# Side-chain swaps in a minibinder against an ArsR/SmtB family transcription factor

The starting design is an 81-residue helical minibinder that rests its first and third helices on a mostly helical surface of its target, an ArsR/SmtB family transcription factor from Alphaproteobacteria. Every structure and binding outcome described here is computed rather than measured.

Target sequence: MQSGATGPAILDALGDPIRRLIYQRLSRRPSNVTNLAKGVPVSRSAVSHHLRVLRDALLVDVEVEGRHRVYSLRREGLEPLQGWIAEIGAARAAASGGRT

Starting binder sequence: EEEEEEEEEEEEEARFYIDMVRMIQIIWRRLRRRGIDPDTEPERVAYILREEARREFPNFGAADLDAVFEAVRELYRRERQ

A model of the two together, with the target as the first chain:
């Protein structure tokens, strides 16, 4: 059984425009479902579903703070996608001066 | 100050990869709709990539487009399995 943290799995998880918007908002700051739902054209329950998809792909984390769930980006969540893209575009990864 | 710079770099990196995923999905869906096989019509796919980059992804360089092409080709191959 493969983990859900492969480059293609991340592509699938970020294939939905609403999920990309949610992910981008979390890259700016942690948020809860109520706040995230204010800025997207879907219901609160749909936002919760999108967050579960992102969490299953190991792209976001959730912490319980009091009686609220706070979602944040998993800092290493994009590494499998970055690695897959780097394998394909090796010259670009080297040109960015990054050491892995 | 250093923490603010690192957070801005993390946001820009996330945006770059979000844009990369978006382009891959746009191209992939367009190829599927038109029945274009990236293994047999690579020049046609390259043209579509360059046109989409010009319209929506002007900051993508040649290496980025190569990466998008290879990712789309991999998605195509997986679907054929």
């Amino acid at each position: 059984m493969q983990s859900g943290a492969t480059g293609p799995a991340i592509l699938d998880a970020l294939g939905d425009p609403i999920r990309r918007l949610i992910y981008q908002r979390l890259s700016r700051r942690p948020s809860n479902v109520t706040n995230l739902a204010k800025g997207v054209p879907v219901s609160r329950s749909a936002v919760s579903h999108h967050l579960r998809v992102l969490r299953d792909a190991l792209l976001v984390d959730v912490e319980v703070e009091g009686r609220h769930r706070v979602y944040s980006l998993r800092r290493e969540g994009l590494e499998p996608l970055q690695g897959w893209i780097a394998e394909i575009g090796a010259a670009r990864a080297a040109a960015s001066g990054g050491r892995t | 100050e250093e923490e603010e710079e690192e957070e801005e770099e993390e946001e820009e990196e996330a945006r770059f990869y979000i844009d990369m995923v978006r382009m891959i999905q746009i191209i992939w869906r367009r190829l599927r709709r038109r029945g274009i096989d990236p293994d047999t019509e690579p020049e046609r796919v390259a043209y579509i990539l360059r046109e989409e980059a010009r319209r929506e992804f002007p900051n993508f360089g040649a290496a980025d487009l190569d990466a998008v092409f290879e990712a789309v080709r991999e998605l195509y191959r997986r679907e054929r399995q």

On binder helix 1, Y17 lies against target L78, L81, Q82 and I85, I18 against target R20, Y23 and Q24, and V21 against target L11 and L14. Binder Q25 hydrogen-bonds to the backbone of target L11. On helix 3, binder A71 and E74 meet target W84, and binder D64 forms a salt bridge with target R92.

Each trial alters the working design, the best one so far. Swaps always refer to binder residues.

## Trial 1: Y17S/D64W

Once Y17S/D64W is introduced, the predicted interaction with the target weakens. Serine cannot span the largely nonpolar patch that binder Y17 covers, and tryptophan lacks the charge that pairs binder D64 with target R92. Either loss could matter, but the variant has no reliable placement to inspect.

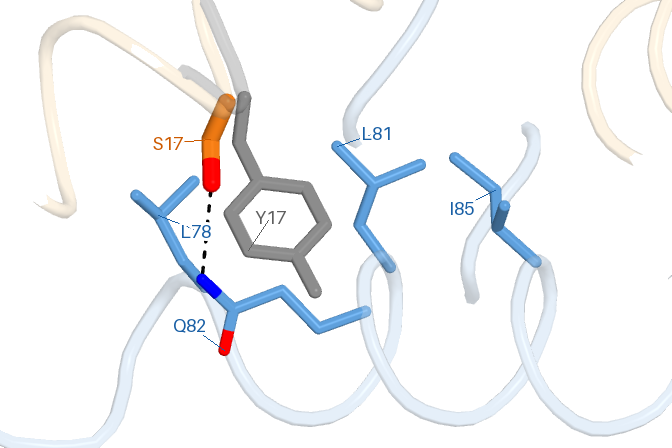
Close-up of Y17S with target L78, L81, Q82 and I85, showing the old side chain in gray, the new one in orange and target residues in blue. Dashes in these pictures mark polar contacts in a single prediction; a bond that most other predictions lack is treated as absent in the text.

## Trial 2: R29H/D64Q/A71W

Within the binder, R29H/D64Q/A71W decreases predicted affinity. Binder R29 only grazes target G15, while D64Q removes the charge facing target R92 and A71W puts a large ring where a methyl group meets target W84. Crowding is plausible, though the pose is too uncertain to show it.

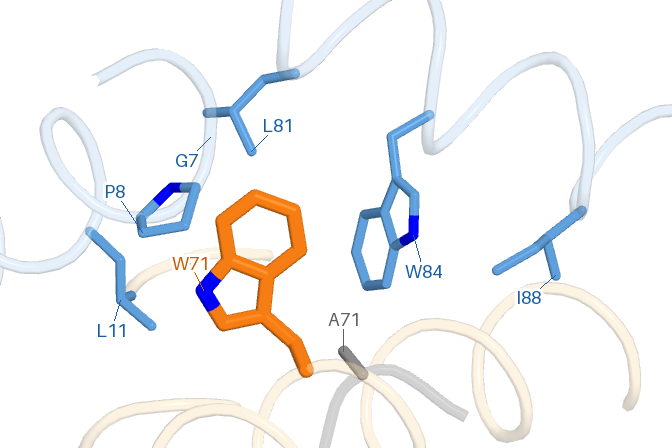
Close-up of A71W with target G7, P8, L11, L81, W84 and I88.

## Trial 3: F16W/A63E/A67F

For F16W/A63E/A67F, the prediction is worse binding. All three original residues make only glancing contact, binder F16 and A63 with target R92 and binder A67 with target I85 and I88. Each replacement is larger, but without a dependable pose the cause stays open.

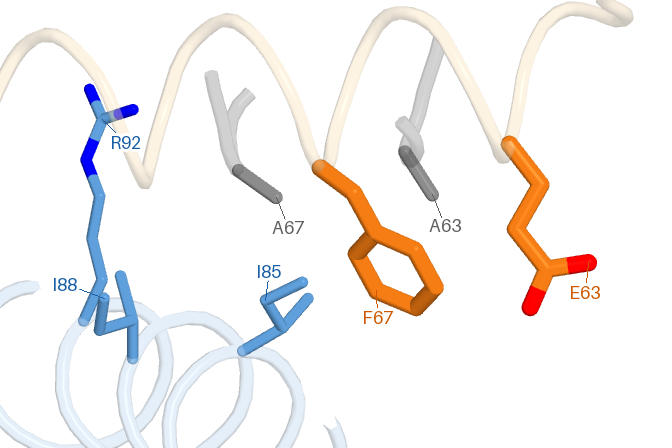
Close-up of A67F and A63E with target I85, I88 and R92.

## Trial 4: A14S/Y17K/R22Q

In silico, the A14S/Y17K/R22Q variant's affinity falls far below the working design's, and its placement is uncertain. Y17K offers a charge to the nonpolar patch around target L81 and I85, which may be costly. A14S also adds polarity near target Y23, and R22Q shortens a side chain that lies against target R20.

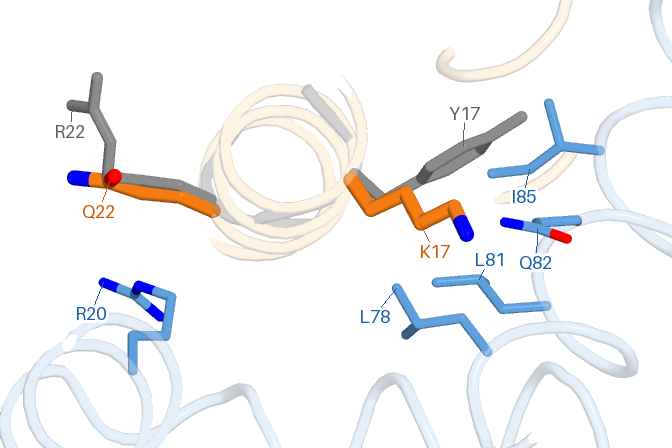
Close-up of Y17K and R22Q, laid onto the earlier design's pose, with target R20, L78, L81, Q82 and I85.

## Trial 5: F16L/R22F/E70A

With F16L/R22F/E70A in place, the modelled interaction weakens. Binder F16 is marginal to the interface, whereas R22 leans on target R20 and E70 on target I88. Replacing these long side chains may forfeit that packing, but no trustworthy pose emerges.

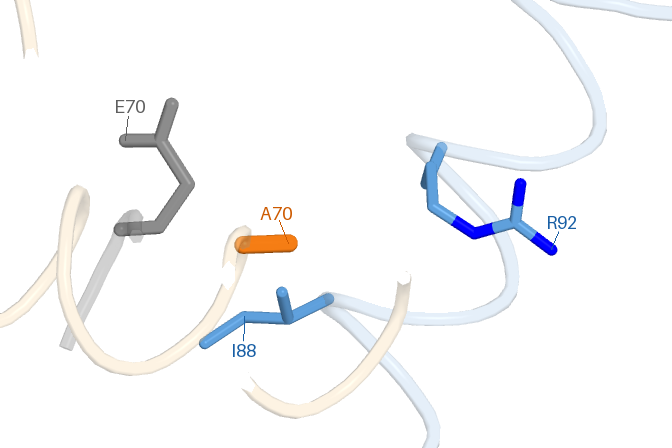
Close-up of E70A with target I88 and R92.

## Trial 6: A14I/Q25F

The A14I/Q25F change greatly increases predicted affinity. Where alanine hardly reaches the target, binder I14 fits against target Y23, S27 and L73. Binder F25 gives up the backbone hydrogen bond and lays its ring on target L11 and G15, where glycine's lack of a side chain allows close approach. Both swaps plausibly bury more nonpolar surface, and their shares cannot be separated.

Elsewhere, binder D66 and F69 reach target R92, and binder R78 leaves target P8 for a salt bridge with target D12. This variant becomes the working design.

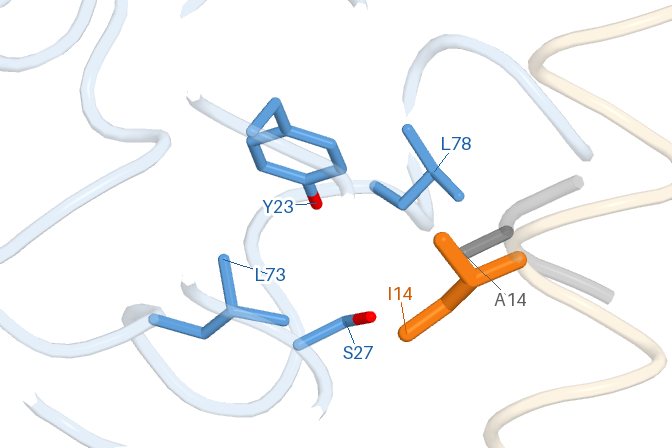
Close-up of A14I with target Y23, S27, L73 and L78.

## Trial 7: R22D/A71K/L75M

The outlook for R22D/A71K/L75M is much worse predicted binding. Binder D22 gains a salt bridge with target R20, and binder K71 hydrogen-bonds to the backbone of target W84 while touching target I85 and I88. However, binder M75 nearly loses target L11, binder E74 leaves target W84, and binder F69 and E70 stop packing against target R92. The new polar links seem not to repay the disturbed fit of helix 3.

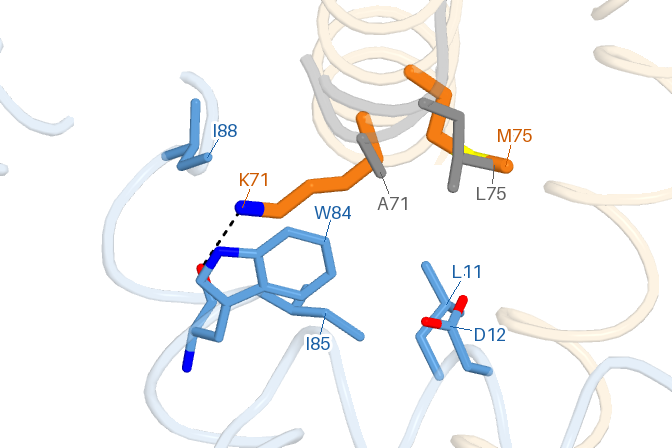
Close-up of A71K and L75M with target L11, D12, W84, I85 and I88.

## Trial 8: F25W/R29F/E70D

The computed affinity of F25W/R29F/E70D declines relative to the working design. Binder W25 keeps target L11 and G15 and adds a backbone hydrogen bond to target L11, while binder F29 makes no lasting contact. The shorter binder D70 keeps a salt bridge with target R92 but no longer packs against it. These small shifts do not clearly explain the decline.

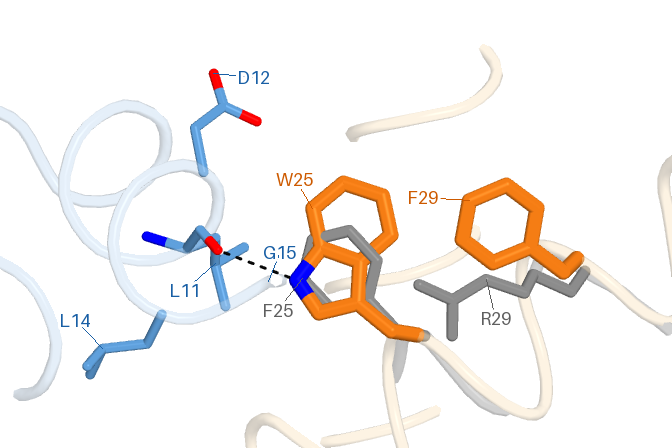
Close-up of F25W and R29F with target L11, D12, L14 and G15.

## Trial 9: I14Q/A67Y/A71V

Once I14Q/A67Y/A71V is introduced, the predicted interaction weakens sharply. Binder Q14 touches target L78 instead of Y23, S27 and L73, and binder E13 loses its hydrogen bond to target Q82. Binder Y67 reaches target I85 and G89 and V71 stays on target W84, but binder F69 leaves target R92. Lost nonpolar fit on helix 1 and added bulk on helix 3 could both contribute.

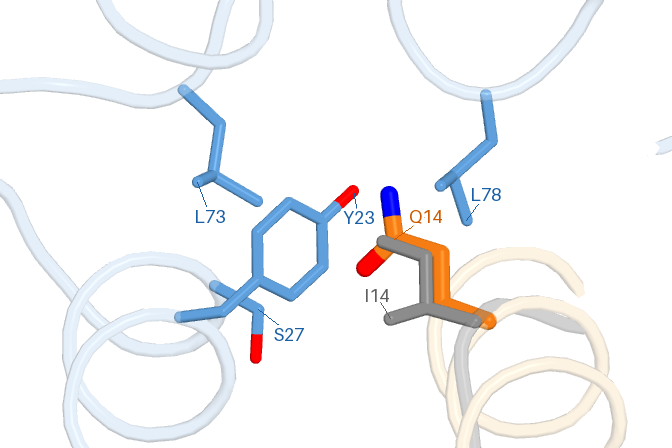
Close-up of I14Q with target Y23, S27, L73 and L78.

## Trial 10: E7L/I18L/E74I

Within the binder, E7L/I18L/E74I increases predicted affinity. Position 7 stays clear of the target. Binder L18 keeps target L14, R20 and Y23 and also reaches Q24, while binder I74 adds target I88 to its contact with W84. Leucine's branching may fit its pocket better, and isoleucine is chemically closer than glutamate to its nonpolar neighbours, though neither swap is tested alone. All three are carried into the working design.

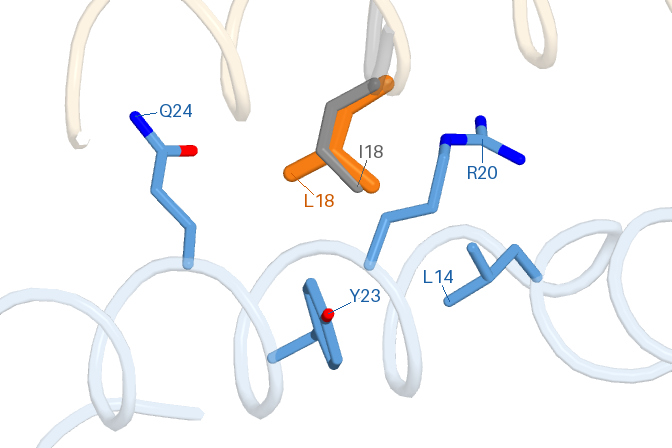
Close-up of I18L with target L14, R20, Y23 and Q24.

## Trial 11: L18A/A62R/E70D

For L18A/A62R/E70D, binding is expected to be much worse. Binder A18 retains only target Q24, probably leaving a gap beside target L14, R20 and Y23. Binder R62 makes no stable contact. Binder D70 forms a salt bridge with target R92, while binder F69 loses that residue, so the gap is not the only candidate cause.

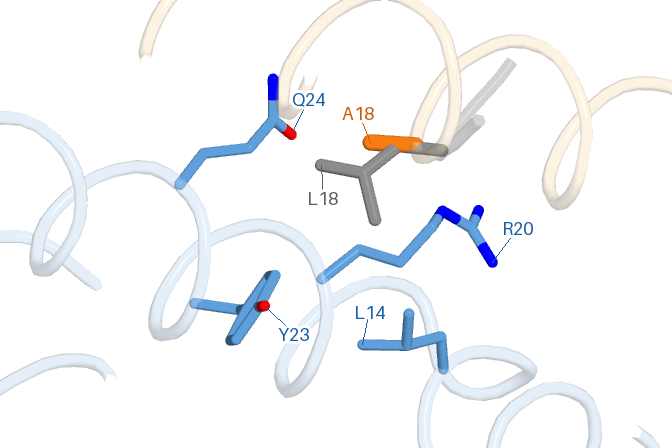
Close-up of L18A with target L14, R20, Y23 and Q24.

## Trial 12: M20L/L49V/A63E

In silico, the M20L/L49V/A63E variant's affinity is about level with the working design's, which is kept. Binder L20 loosens the contact with target I85, binder V49 on helix 2 stays off the target, and binder E63 and D66 reach target G89, the former only faintly. These changes appear minor or offsetting.

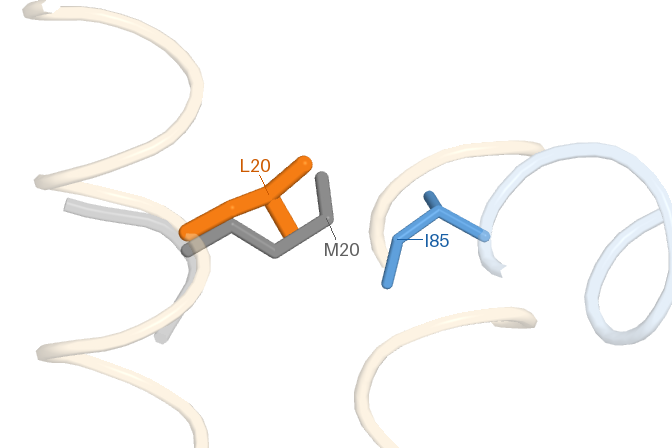
Close-up of M20L with target I85.

## Trial 13: L18M/I24F/E70T

With L18M/I24F/E70T in place, the modelled interaction becomes far weaker. Binder M18 keeps leucine's partners and adds target L78, binder F24 still meets target L11, and binder T70 keeps target I88 but loses R92. The contacts alone do not account for so large a drop.

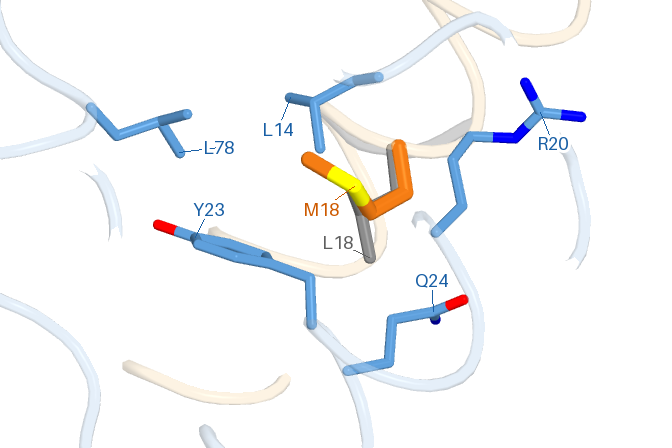
Close-up of L18M with target L14, R20, Y23, Q24 and L78.

## Trial 14: A63E/A67N

The A63E/A67N change leaves predicted affinity about the same, and the working design stands. Binder E63 has no persistent partner. Binder N67 settles against target I85, which alanine only brushes, while binder F69 loses target R92. Modest polar side chains seem tolerable here.

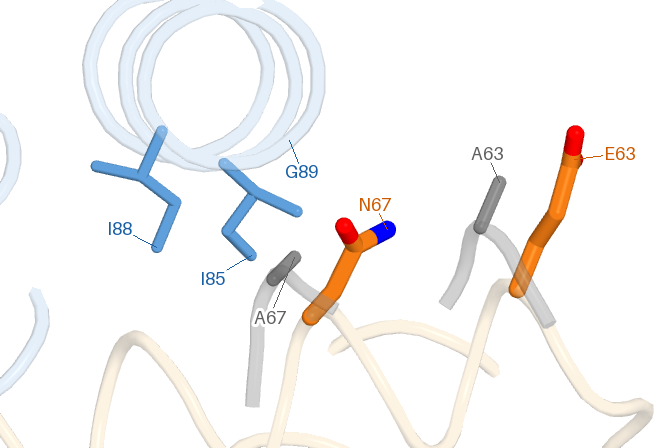
Close-up of A67N and A63E with target I85, I88 and G89.

## Trial 15: M20L/F25Q/E70D

The prediction for M20L/F25Q/E70D is much worse binding. Binder Q25 regains the backbone hydrogen bond to target L11 but gives up packing against that residue. Binder L20 stays on target I85, and binder D70 forms a salt bridge with target R92. Meanwhile, binder Y17 loses target I85 and binder R78 loses target D12. The result fits a preference for phenylalanine at position 25, although E70D also recurs in lower-ranked variants.

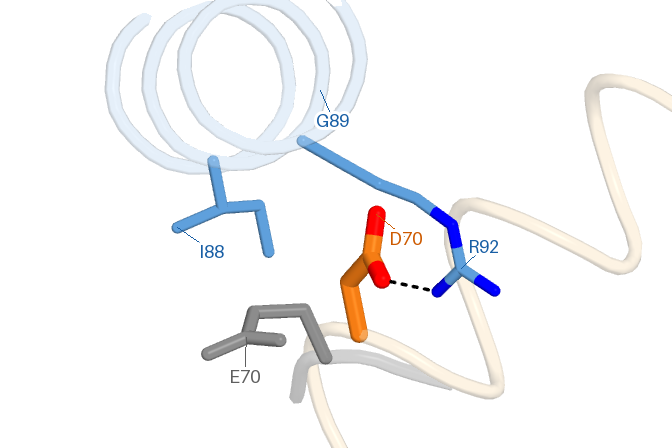
Close-up of E70D with target I88, G89 and R92.

## Trial 16: A67N/R78E

The computed affinity of A67N/R78E falls below the working design's. Binder N67 again meets target I85, while binder E78 loses the salt bridge to target D12, whose negative charge it now shares. Because A67N is tolerated in trial 14, the charge reversal is the likelier cause.

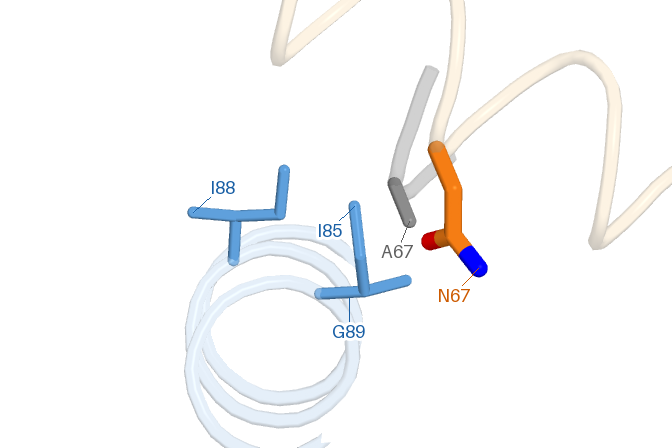
Close-up of A67N with target I85, I88 and G89.

## Trial 17: D66R/A71Y

Once D66R/A71Y is introduced, the predicted interaction weakens greatly. Binder R66 brings a positive charge close to target R92, which binder F69 no longer touches. Binder Y71 extends beyond target W84 to L11 and L81. Repulsion, crowding or both may outweigh that added contact.

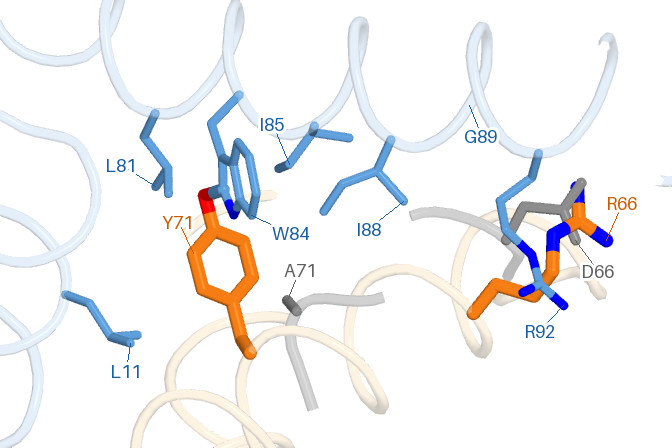
Close-up of A71Y and D66R with target L11, L81, W84, I85, I88, G89 and R92.

## Trial 18: E11Y/L18D/I24K

Within the binder, E11Y/L18D/I24K greatly decreases predicted affinity, and no convincing pose remains. E11Y replaces the acid lying against target R28. L18D and I24K put charges where nonpolar side chains meet target L14, Y23 and L11. Burying those charges would probably be costly.

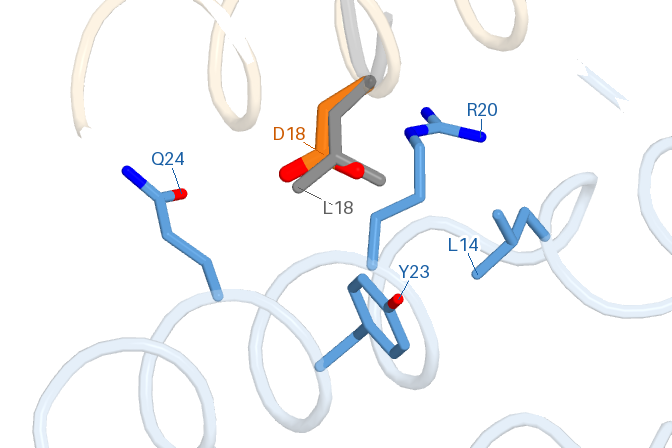
Close-up of L18D, laid onto the earlier design's pose, with target L14, R20, Y23 and Q24.

## The final design

The best design overall is that of trial 10, carrying E7L/A14I/I18L/Q25F/E74I. It is predicted to bind far better than the starting design, with a confidently modelled interface.

Final binder sequence: EEEEEELEEEEEEIRFYLDMVRMIFIIWRRLRRRGIDPDTEPERVAYILREEARREFPNFGAADLDAVFEAVRILYRRERQ

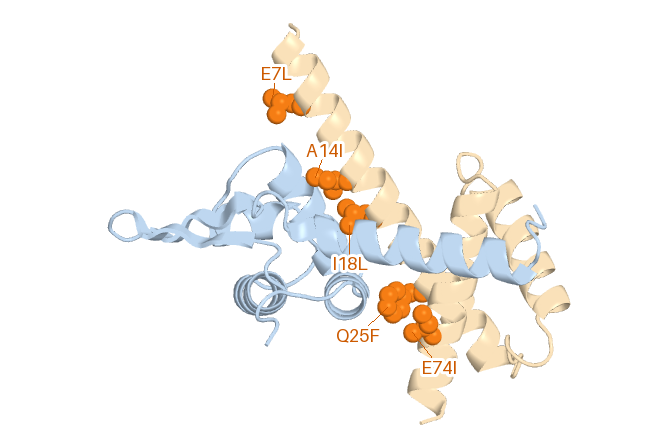
The whole final complex, with the target pale blue, the binder pale orange and side chains that differ from the start as orange spheres.

## What the target wants from a binder

The predictions favor a largely nonpolar face on binder helix 1: I14 against target Y23 and S27, Y17 against target Q82 and I85, L18 among target L14, R20, Y23 and Q24, and V21, I24 and F25 around target L11. On helix 3 they favor a small residue at binder position 71 beside target W84, with nonpolar I74 on target W84 and I88 and L75 on target L11.

At the margins, the favored design keeps binder R78 opposite target D12, and acidic D66 and E70 near target R92. Binder positions 63 and 67 appear to accept modest polar residues.

The predictions disfavor shrinking the nonpolar anchors of helix 1 or making them polar, enlarging position 71, placing aromatic rings at position 67, shortening E70, and reversing the charge at positions 66 or 78. These preferences are inferred from combined swaps. Across them, an extra hydrogen bond or salt bridge repeatedly fails to make up for lost packing.